# An antibody against a helix and loop surface of DNA polymerase III delta'

How does an antibody grip a surface where much of the polar chemistry is bare backbone? This site is a loop flanked by helices, with carbonyls and amides that need precisely placed partners, small hydrophobic side chains that need covering, and glutamates at the edges. The target is a DNA polymerase III subunit delta' C-terminal domain-containing protein from Actinomycetaceae. However plausible they look, all the structures and binding effects described here are computed, not measured.

Target sequence: MREFPAVRAQVRELEEKQKRRATRTQRDVLDRDMVDLLSLYRDILTVQLGAQVPLINADLTKQIEQAAAAASSEQSVRRMDAIATARQRLAGNVAPQLALEAMMVALRPQG

Starting antibody Fv: VH: QVQLVQSGAEVKKPGSSVKVSCKASGYNFTEGSIHWVRQAPGQGLEWMGWIIPILDRTQYNEKFKGRVTITADKSTSTAYMELSSLRSEDTAVYYCARVRLSVTYWGQGTTVTVSS VL: DIQMTQSPSSLSASVGDRVTITCKASQNIIHYLAWYQQKPGKAPKSLISSATSLASGVPSRFSGSGSGTDFTLTISSLQPEDFATYFCQQQYPTPSTFGQGTKVEIK

The two are predicted to dock like this:
């Protein structure tokens, strides 16, 4: 996560939300935040893989390119899978704290 | 160093199919995409589609109307492009290209000639 | 489909000349444009990505500029190894399309 400041900020924000008791409104807010985080990783992966499609977050192009060069596509795929899993658990009425804790472990920088 | 080595030249009859291989070496095959581009004699370059091996995902140019199939075998680091229902206007040099962060390397090309 | 129009289709130049090749897109492609060099009987080689970014190992005499619909490849001082055909490629949206090429020949 250290490679991209906007991603680190979004991960920290989700950590703070993990500490609050969830309501239906908070579940919707957390889900929207996870969609935003997925869009950033989708852009990183797009650059890594040369898919030749426009970035969703075009205003962050330089930061996305830096993050893309600093990670492998396997790392980006694993991080997106972790977010997708957390979204499914949240929709399935798993406690938000538990779903987010598993996601944040998977998103930690590994070296 | 990145290398893309393609299969040899082919001569085909109209209505048949051709399958061109693209063997990658010198990098982790899951890093980046493989694009297929052709160049007919006296004509420009024409994009056919791509495969992203790590996702096993493809996208095709609709011009070919389902005649093109792009696959990859991660165990052999090889991509394939198959073009069916060949016509004389499919006579071209077919290239694979590896793309990551920026386009960095092309295969040597495979000449496919379609004639009666 | 986006049409890419290169100018000129061919040119003759001497070693040391400044060469300018243009590429015009039929609609706005922002900066999603690449330039390639191709010698007879050889595969294309990447020169420029994202309109202006020089590919690794490409000499600094090559430069790219432009955005939107109008793009330029410049060779500041032509060298013997630069006699080739040059193509632009738009990379947004699909299908990706190429210019018809510009052949740079020795005078």
């Amino acid at each position: 996560m250290r490679e991209f400041p906007a991603v680190r900020a979004q991960v920290r924000e989700l950590e703070e939300k993990q500490k609050r008791r969830a309501t239906r409104t908070q579940r919707d807010v957390l889900d929207r935040d996870m969609v935003d985080l997925l869009s950033l990783y989708r852009d990183i992966l797009t650059v890594q893989l040369g898919a030749q499609v426009p970035l969703i977050n075009a205003d962050l192009t330089k930061q996305i390119e830096q993050a893309a060069a600093a990670a492998s596509s396997e790392q980006s795929v694993r991080r997106m899978d972790a977010i997708a899993t957390a979204r499914q658990r949240l929709a399935g009425n798993v406690a938000p704290q538990l779903a987010l804790e598993a996601m944040m472990v998977a998103l930690r920088p590994q070296g | 160093q990145v290398q893309l080595v393609q299969s040899g030249a082919e001569v085909k009859k109209p209505g048949s199919s051709v399958k061109v291989s693209c063997k990658a070496s010198g990098y982790n095959f899951t890093e980046g995409s493989i694009h297929w581009v052709r160049q007919a004699p006296g004509q420009g370059l024409e994009w056919m589609g791509w495969i992203i091996p790590i996702l096993d995902r493809t996208q095709y140019n609709e011009k070919f109307k389902g005649r093109v199939t792009i696959t990859a075998d991660k165990s052999t680091s090889t991509a394939y492009m198959e073009l069916s229902s060949l016509r004389s206007e499919d006579t071209a040099v077919y290239y694979c290209a590896r793309v990551r962060l920026s386009v960095t390397y092309w295969g040597q090309g495979t000449t496919v000639t379609v004639s009666s | 489909d986006i049409q890419m129009t290169q100018s000129p289709s061919s040119l003759s130049a001497s070693v040391g000349d400044r060469v300018t090749i243009t590429c015009k897109a039929s609609q706005n492609i922002i900066h999603y444009l690449a330039w390639y060099q191709q010698k007879p009987g050889k595969a294309p080689k990447s020169l420029i990505s994202s309109a202006t970014s020089l590919a690794s190992g490409v000499p600094s005499r090559f430069s790219g500029s432009g955005s939107g619909t109008d793009f330029t490849l410049t060779i500041s001082s032509l060298q013997p190894e630069d006699f080739a055909t040059y193509f632009c490629q738009q990379q947004y949206p699909t299908p990706s399309t190429f210019g018809q090429g510009t052949k740079v020949e020795i005078k």

Numbering is sequential along each chain. HC and LC mark residues of the antibody's heavy and light chains, and residues without a prefix belong to the target. Each mutant is made from and compared with the current lead, initially the starting antibody.

## The helices on either side of the loop

The first mutant is HC R100V + LC Y32D. The arginine, in CDR-H3, lies against Q48, and the tyrosine, in CDR-L1, against P54. Predicted binding is far weaker, and no reliable model of the complex emerges. Both replacements remove a large contacting side chain and make the antibody more negative, so the blame cannot be assigned to either.

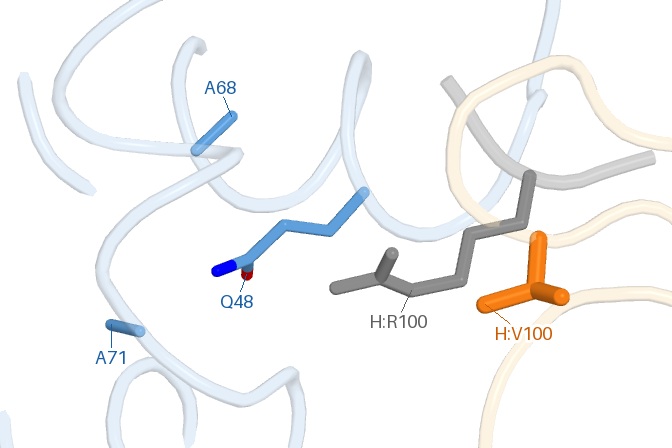
HC R100V near target Q48, A68 and A71, with the old side chain gray, the new one orange and target residues blue. Only one of the repeated predictions is pictured each time, with dashes for its possible hydrogen bonds; the text goes by what most predictions agree on, which may be fewer bonds.

HC E31R changes a CDR-H1 glutamate that rests against S72 and S73 and hydrogen-bonds to both the side chain and backbone of S73. This mutant is predicted to bind much more weakly, with no trustworthy pose. Arginine might seem suited to the nearby E74, but it probably cannot replace the carboxylate as an acceptor of hydrogen bonds from S73.

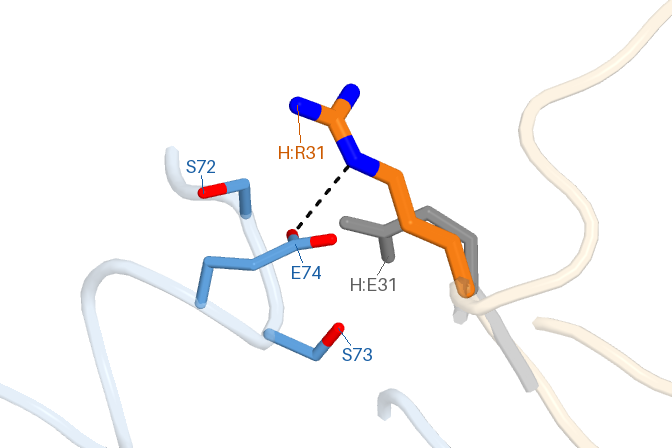
HC E31R with target S72, S73 and E74.

LC Y32F takes just the hydroxyl off the ring that touches P54. The mutant is predicted to bind more tightly and becomes the current lead. The ring now meets T61, while HC W50 packs against A51, LC H31 hydrogen-bonds to E65, and LC Y92 bonds to the backbone of L55. The gain may owe more to this wider resettling than to the missing hydroxyl itself.

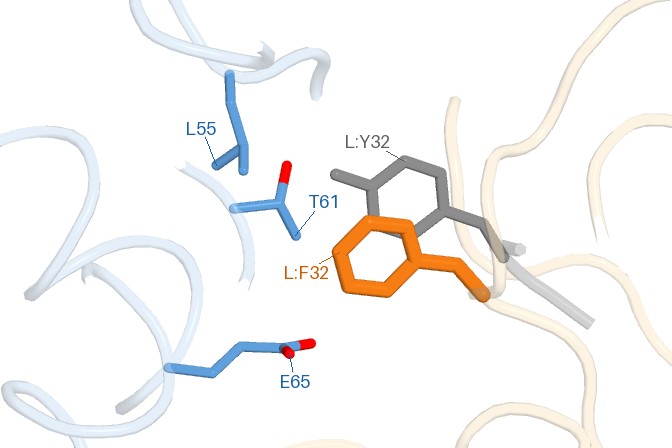
LC Y32F near target L55, T61 and E65, with the old binder laid onto the new pose.

LC F32E then swaps the ring against T61 for a carboxylate. It is far inferior by the score, and its placement on the target is uncertain. Losing aromatic packing while bringing negative charge near E65 is the likely cause. The earlier aspartate here may have suffered in the same way.

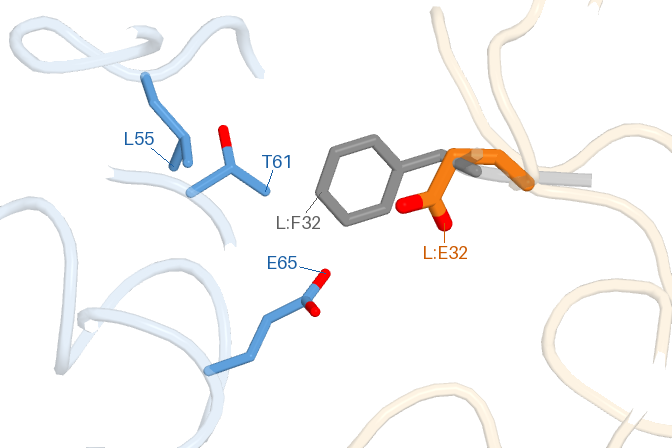
LC F32E with target L55, T61 and E65.

## CDR-H2 and CDR-L3 along the target loop

In CDR-H2, HC W50 touches A51 and hydrogen-bonds to its backbone, while HC L55 covers L49. With HC W50F + L55N, predicted binding is much weaker and no dependable pose is found. Phenylalanine lacks the indole NH, and asparagine puts a polar group beside a leucine. Either could be responsible.

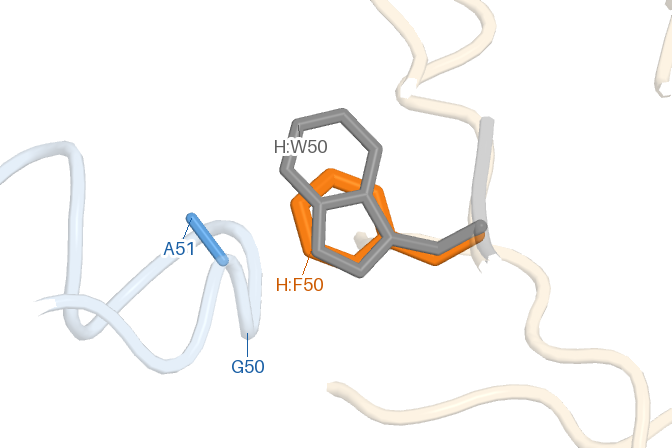
HC W50F by target G50 and A51, with the mutant laid onto the earlier design's pose.

HC L55F + LC Y92G alters that same leucine on L49, along with the CDR-L3 tyrosine that contacts P54 and bonds to the target's L55 backbone. The pair is predicted to bind worse. The phenylalanine reaches L45, L49 and V77, and HC R100 gains contact with Q48, but the glycine only grazes Q52 and V53. Glycine may loosen the loop, or the larger ring may fit awkwardly despite its extra contacts.

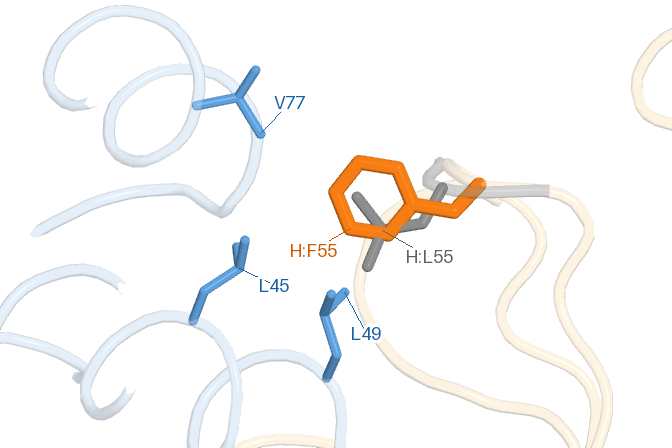
HC L55F among target L45, L49 and V77.

LC Y92L replaces the tyrosine alone, again putting its P54 contact and backbone hydrogen bond at stake. Predicted binding is essentially unchanged, and the current lead stays. Leucine lies along Q52, V53 and P54 without that bond, suggesting that neither the ring nor its hydroxyl is essential.

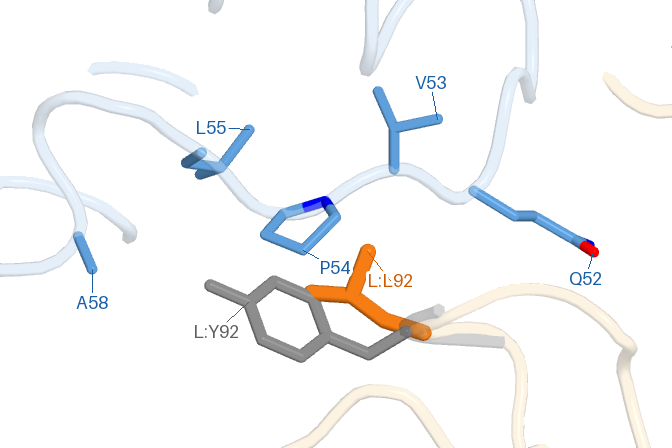
LC Y92L with target Q52, V53, P54, L55 and A58.

Next is HC I52L + LC T94I. The isoleucine contacts L49 and A51, while the threonine rests on Q52 and pairs with it backbone to backbone. This mutant is predicted to bind better, and both replacements are carried forward. HC L52 keeps the same partners, and LC I94 retains the Q52 contacts while adding V53. HC L55 loses L49, and HC L101 loses a contact with Q48. Extra hydrophobic cover for V53 is a plausible benefit, though neither replacement is tested alone.

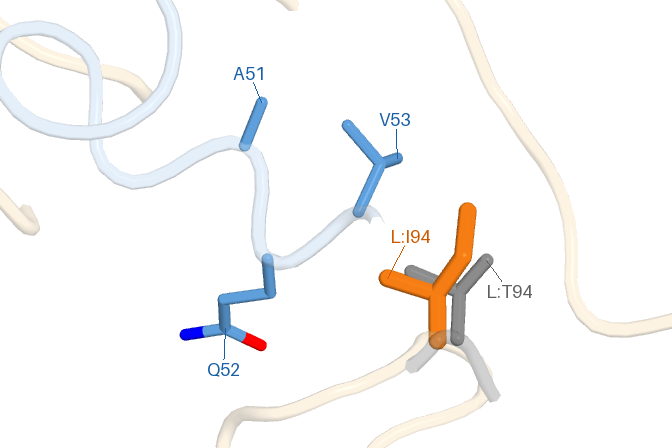
LC T94I beside target A51, Q52 and V53.

LC P93V changes the neighboring proline, which sits against P54. Predicted binding is stronger, making this the current lead. Valine still touches P54, LC S96 gains a hydrogen bond to Q52, and LC Y92 gives up its bond to the L55 backbone. Releasing proline's backbone constraint may let CDR-L3 settle better around Q52.

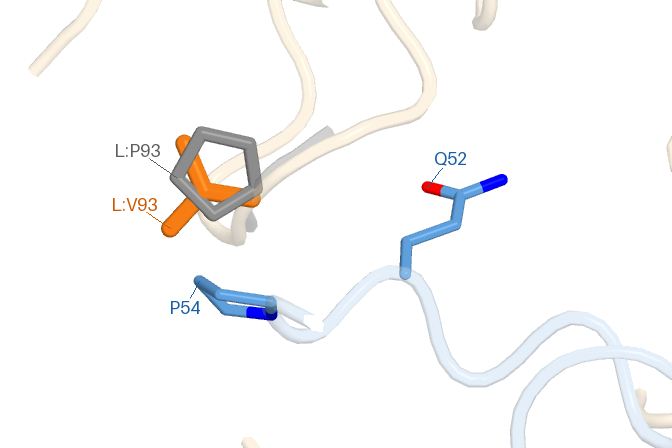
LC P93V with target Q52 and P54.

## Around T61, S73 and P54

LC F32Y restores the hydroxyl to the ring against T61. The mutant is level with the current lead by the score and is not kept. Tyrosine now hydrogen-bonds to E65, perhaps gaining no more than it costs to displace water. In this background either ring serves, so the earlier advantage of phenylalanine seems to depend on context.

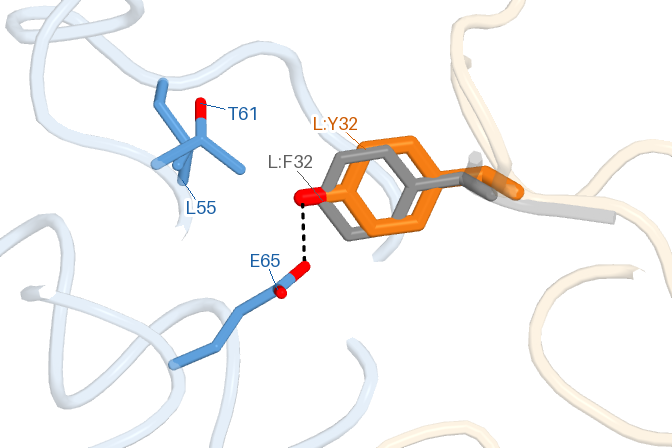
LC F32Y near target L55, T61 and E65.

HC T30D replaces a CDR-H1 residue whose backbone hydrogen-bonds to S73. It is predicted to bind about as well, and is set aside. Aspartate only brushes L49 and S73, so the original bond appears dispensable.

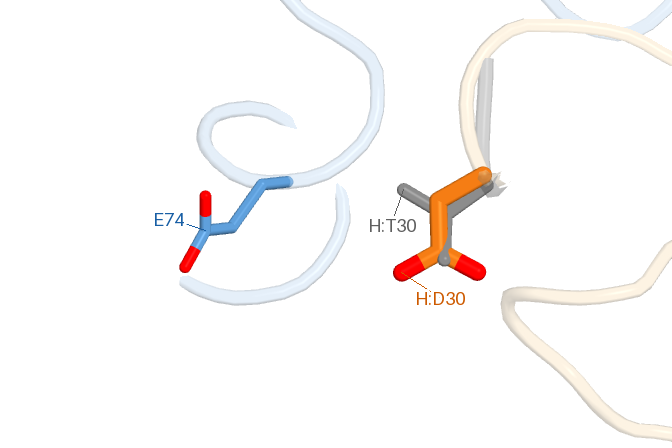
HC T30D and target E74.

LC S53T adds a methyl group to a CDR-L2 residue with no persistent target contact. Predicted binding holds steady, and the lead is unchanged. Threonine makes no lasting contact either, presumably because the position is too remote.

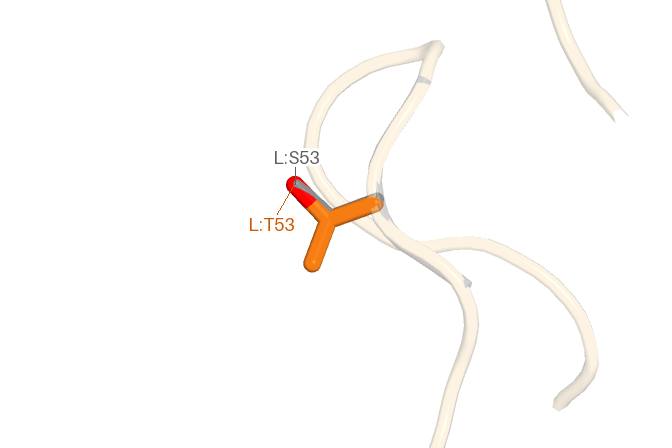
LC S53T, with no target residue close enough to be drawn.

LC Y92T puts a small branched side chain in place of the ring on P54. Again, predicted binding hardly moves, and the tyrosine stays. Threonine only skims Q52, V53 and P54, but LC V93 gains a backbone-to-backbone bond with Q52, which may offset the lost packing.

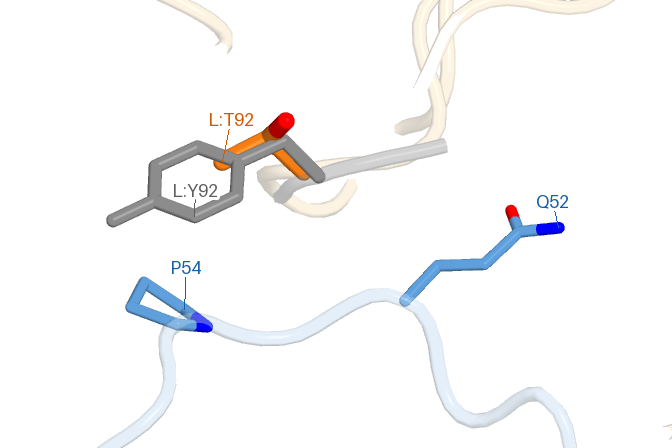
LC Y92T with target Q52 and P54.

HC T30D + LC F32Y combines replacements at the S73 backbone bond and the T61 contact. The mutant is comparable by the score and is not adopted. Tyrosine bonds to E65, while aspartate lies near the like charge of E74. Two individually neutral replacements remain neutral together, perhaps because water screens the repulsion.

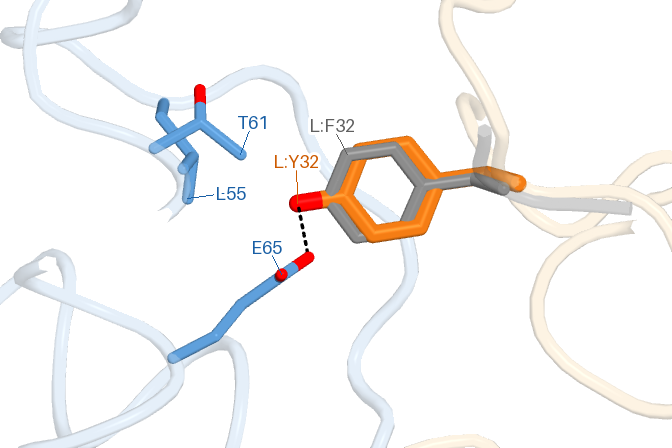
LC F32Y in the double mutant, with target L55, T61 and E65.

LC I30Y + F32Y changes an isoleucine that just reaches T61 and the ring that rests on it. This pair is predicted to bind about as tightly as the current lead, which stands. LC Y30 finds no stable partner, and LC Y32 makes only glancing contact with L55, T61 and E65. HC L52 loses A51, and LC H31 no longer packs against E65. The contacts do not explain why these losses cost so little.

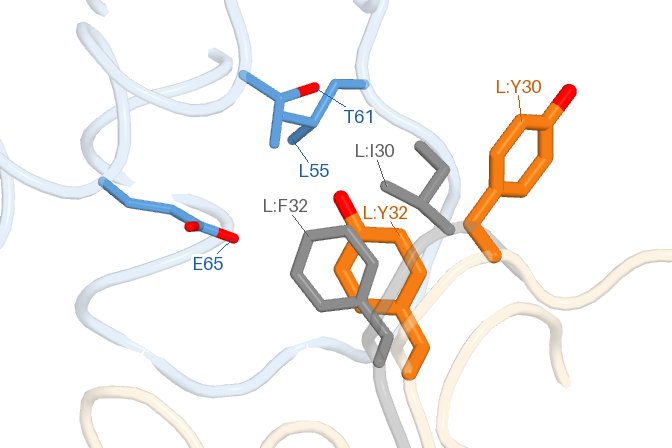
LC I30Y + F32Y near target L55, T61 and E65.

## The G50 to Q52 stretch and the heavy chain loops

HC W50M + LC Q91S replaces the tryptophan that packs and hydrogen-bonds at A51, and the glutamine against Q52. The mutant is predicted to bind more weakly. Methionine and serine keep their respective partners, and LC F32 gains contact with target L55, but the A51 hydrogen bond disappears. HC S33 and HC H35 also lose their bonds to the G50 backbone, and HC V99 loses contact with G50. The smaller side chains probably support this network less well, though their effects cannot be separated.

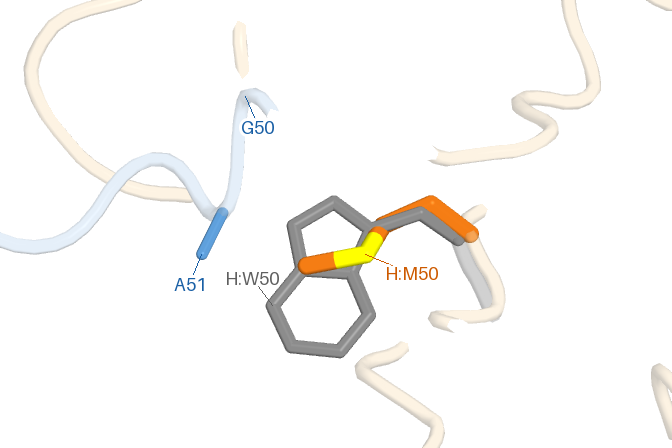
HC W50M beside target G50 and A51.

HC T30D + V103I changes the residue whose backbone bonds to S73, together with a CDR-H3 valine that has no regular target contact. Predicted binding is much the same, and neither replacement is kept. Aspartate again sits near E74, and isoleucine stays clear of the target, apparently adding nothing.

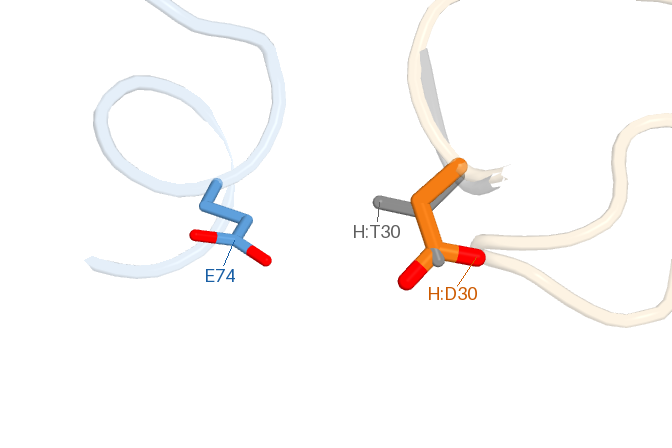
HC T30D in the double mutant, with target E74.

## The interface as a whole

The best design carries HC I52L and LC Y32F + P93V + T94I. It is predicted to bind far more tightly than the starting antibody, and its interface is modelled with confidence.

Final antibody Fv: VH: QVQLVQSGAEVKKPGSSVKVSCKASGYNFTEGSIHWVRQAPGQGLEWMGWILPILDRTQYNEKFKGRVTITADKSTSTAYMELSSLRSEDTAVYYCARVRLSVTYWGQGTTVTVSS VL: DIQMTQSPSSLSASVGDRVTITCKASQNIIHFLAWYQQKPGKAPKSLISSATSLASGVPSRFSGSGSGTDFTLTISSLQPEDFATYFCQQQYVIPSTFGQGTKVEIK

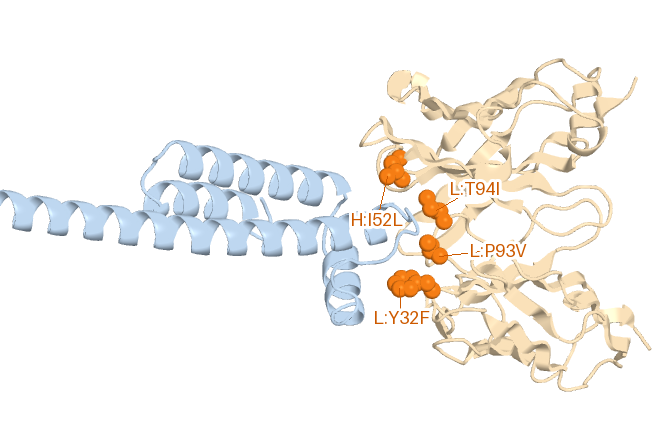
The final complex, with the target pale blue, the binder pale orange and side chains that differ from the start as orange spheres.

The predictions favor a binder that satisfies the target's backbone from V47 to Q52. HC L101 pairs with V47, HC S33 with L49 and G50, HC H35 with G50, HC W50 with A51, and LC I94 with Q52. Around these bonds sit hydrophobic side chains: HC L52 and HC I54 over L49, HC L101 against A68 and A69, and LC V93 and LC I94 along P54 and V53. Several of these positions were never varied, so their importance is inferred from the model alone.

On the flanks, the predictions favor glutamate at HC 31 to bond with S73, and an aromatic ring at LC 32 near T61. LC 92 accepts tyrosine, leucine or threonine, while the replacements tried at HC 30, HC 103, LC 30 and LC 53 bring no predicted gain. The clearest things to avoid are charge reversal at HC 31 and an acid at LC 32. Losing the tryptophan at HC 50 or placing glycine at LC 92 also looks risky, although both were tested only alongside other replacements.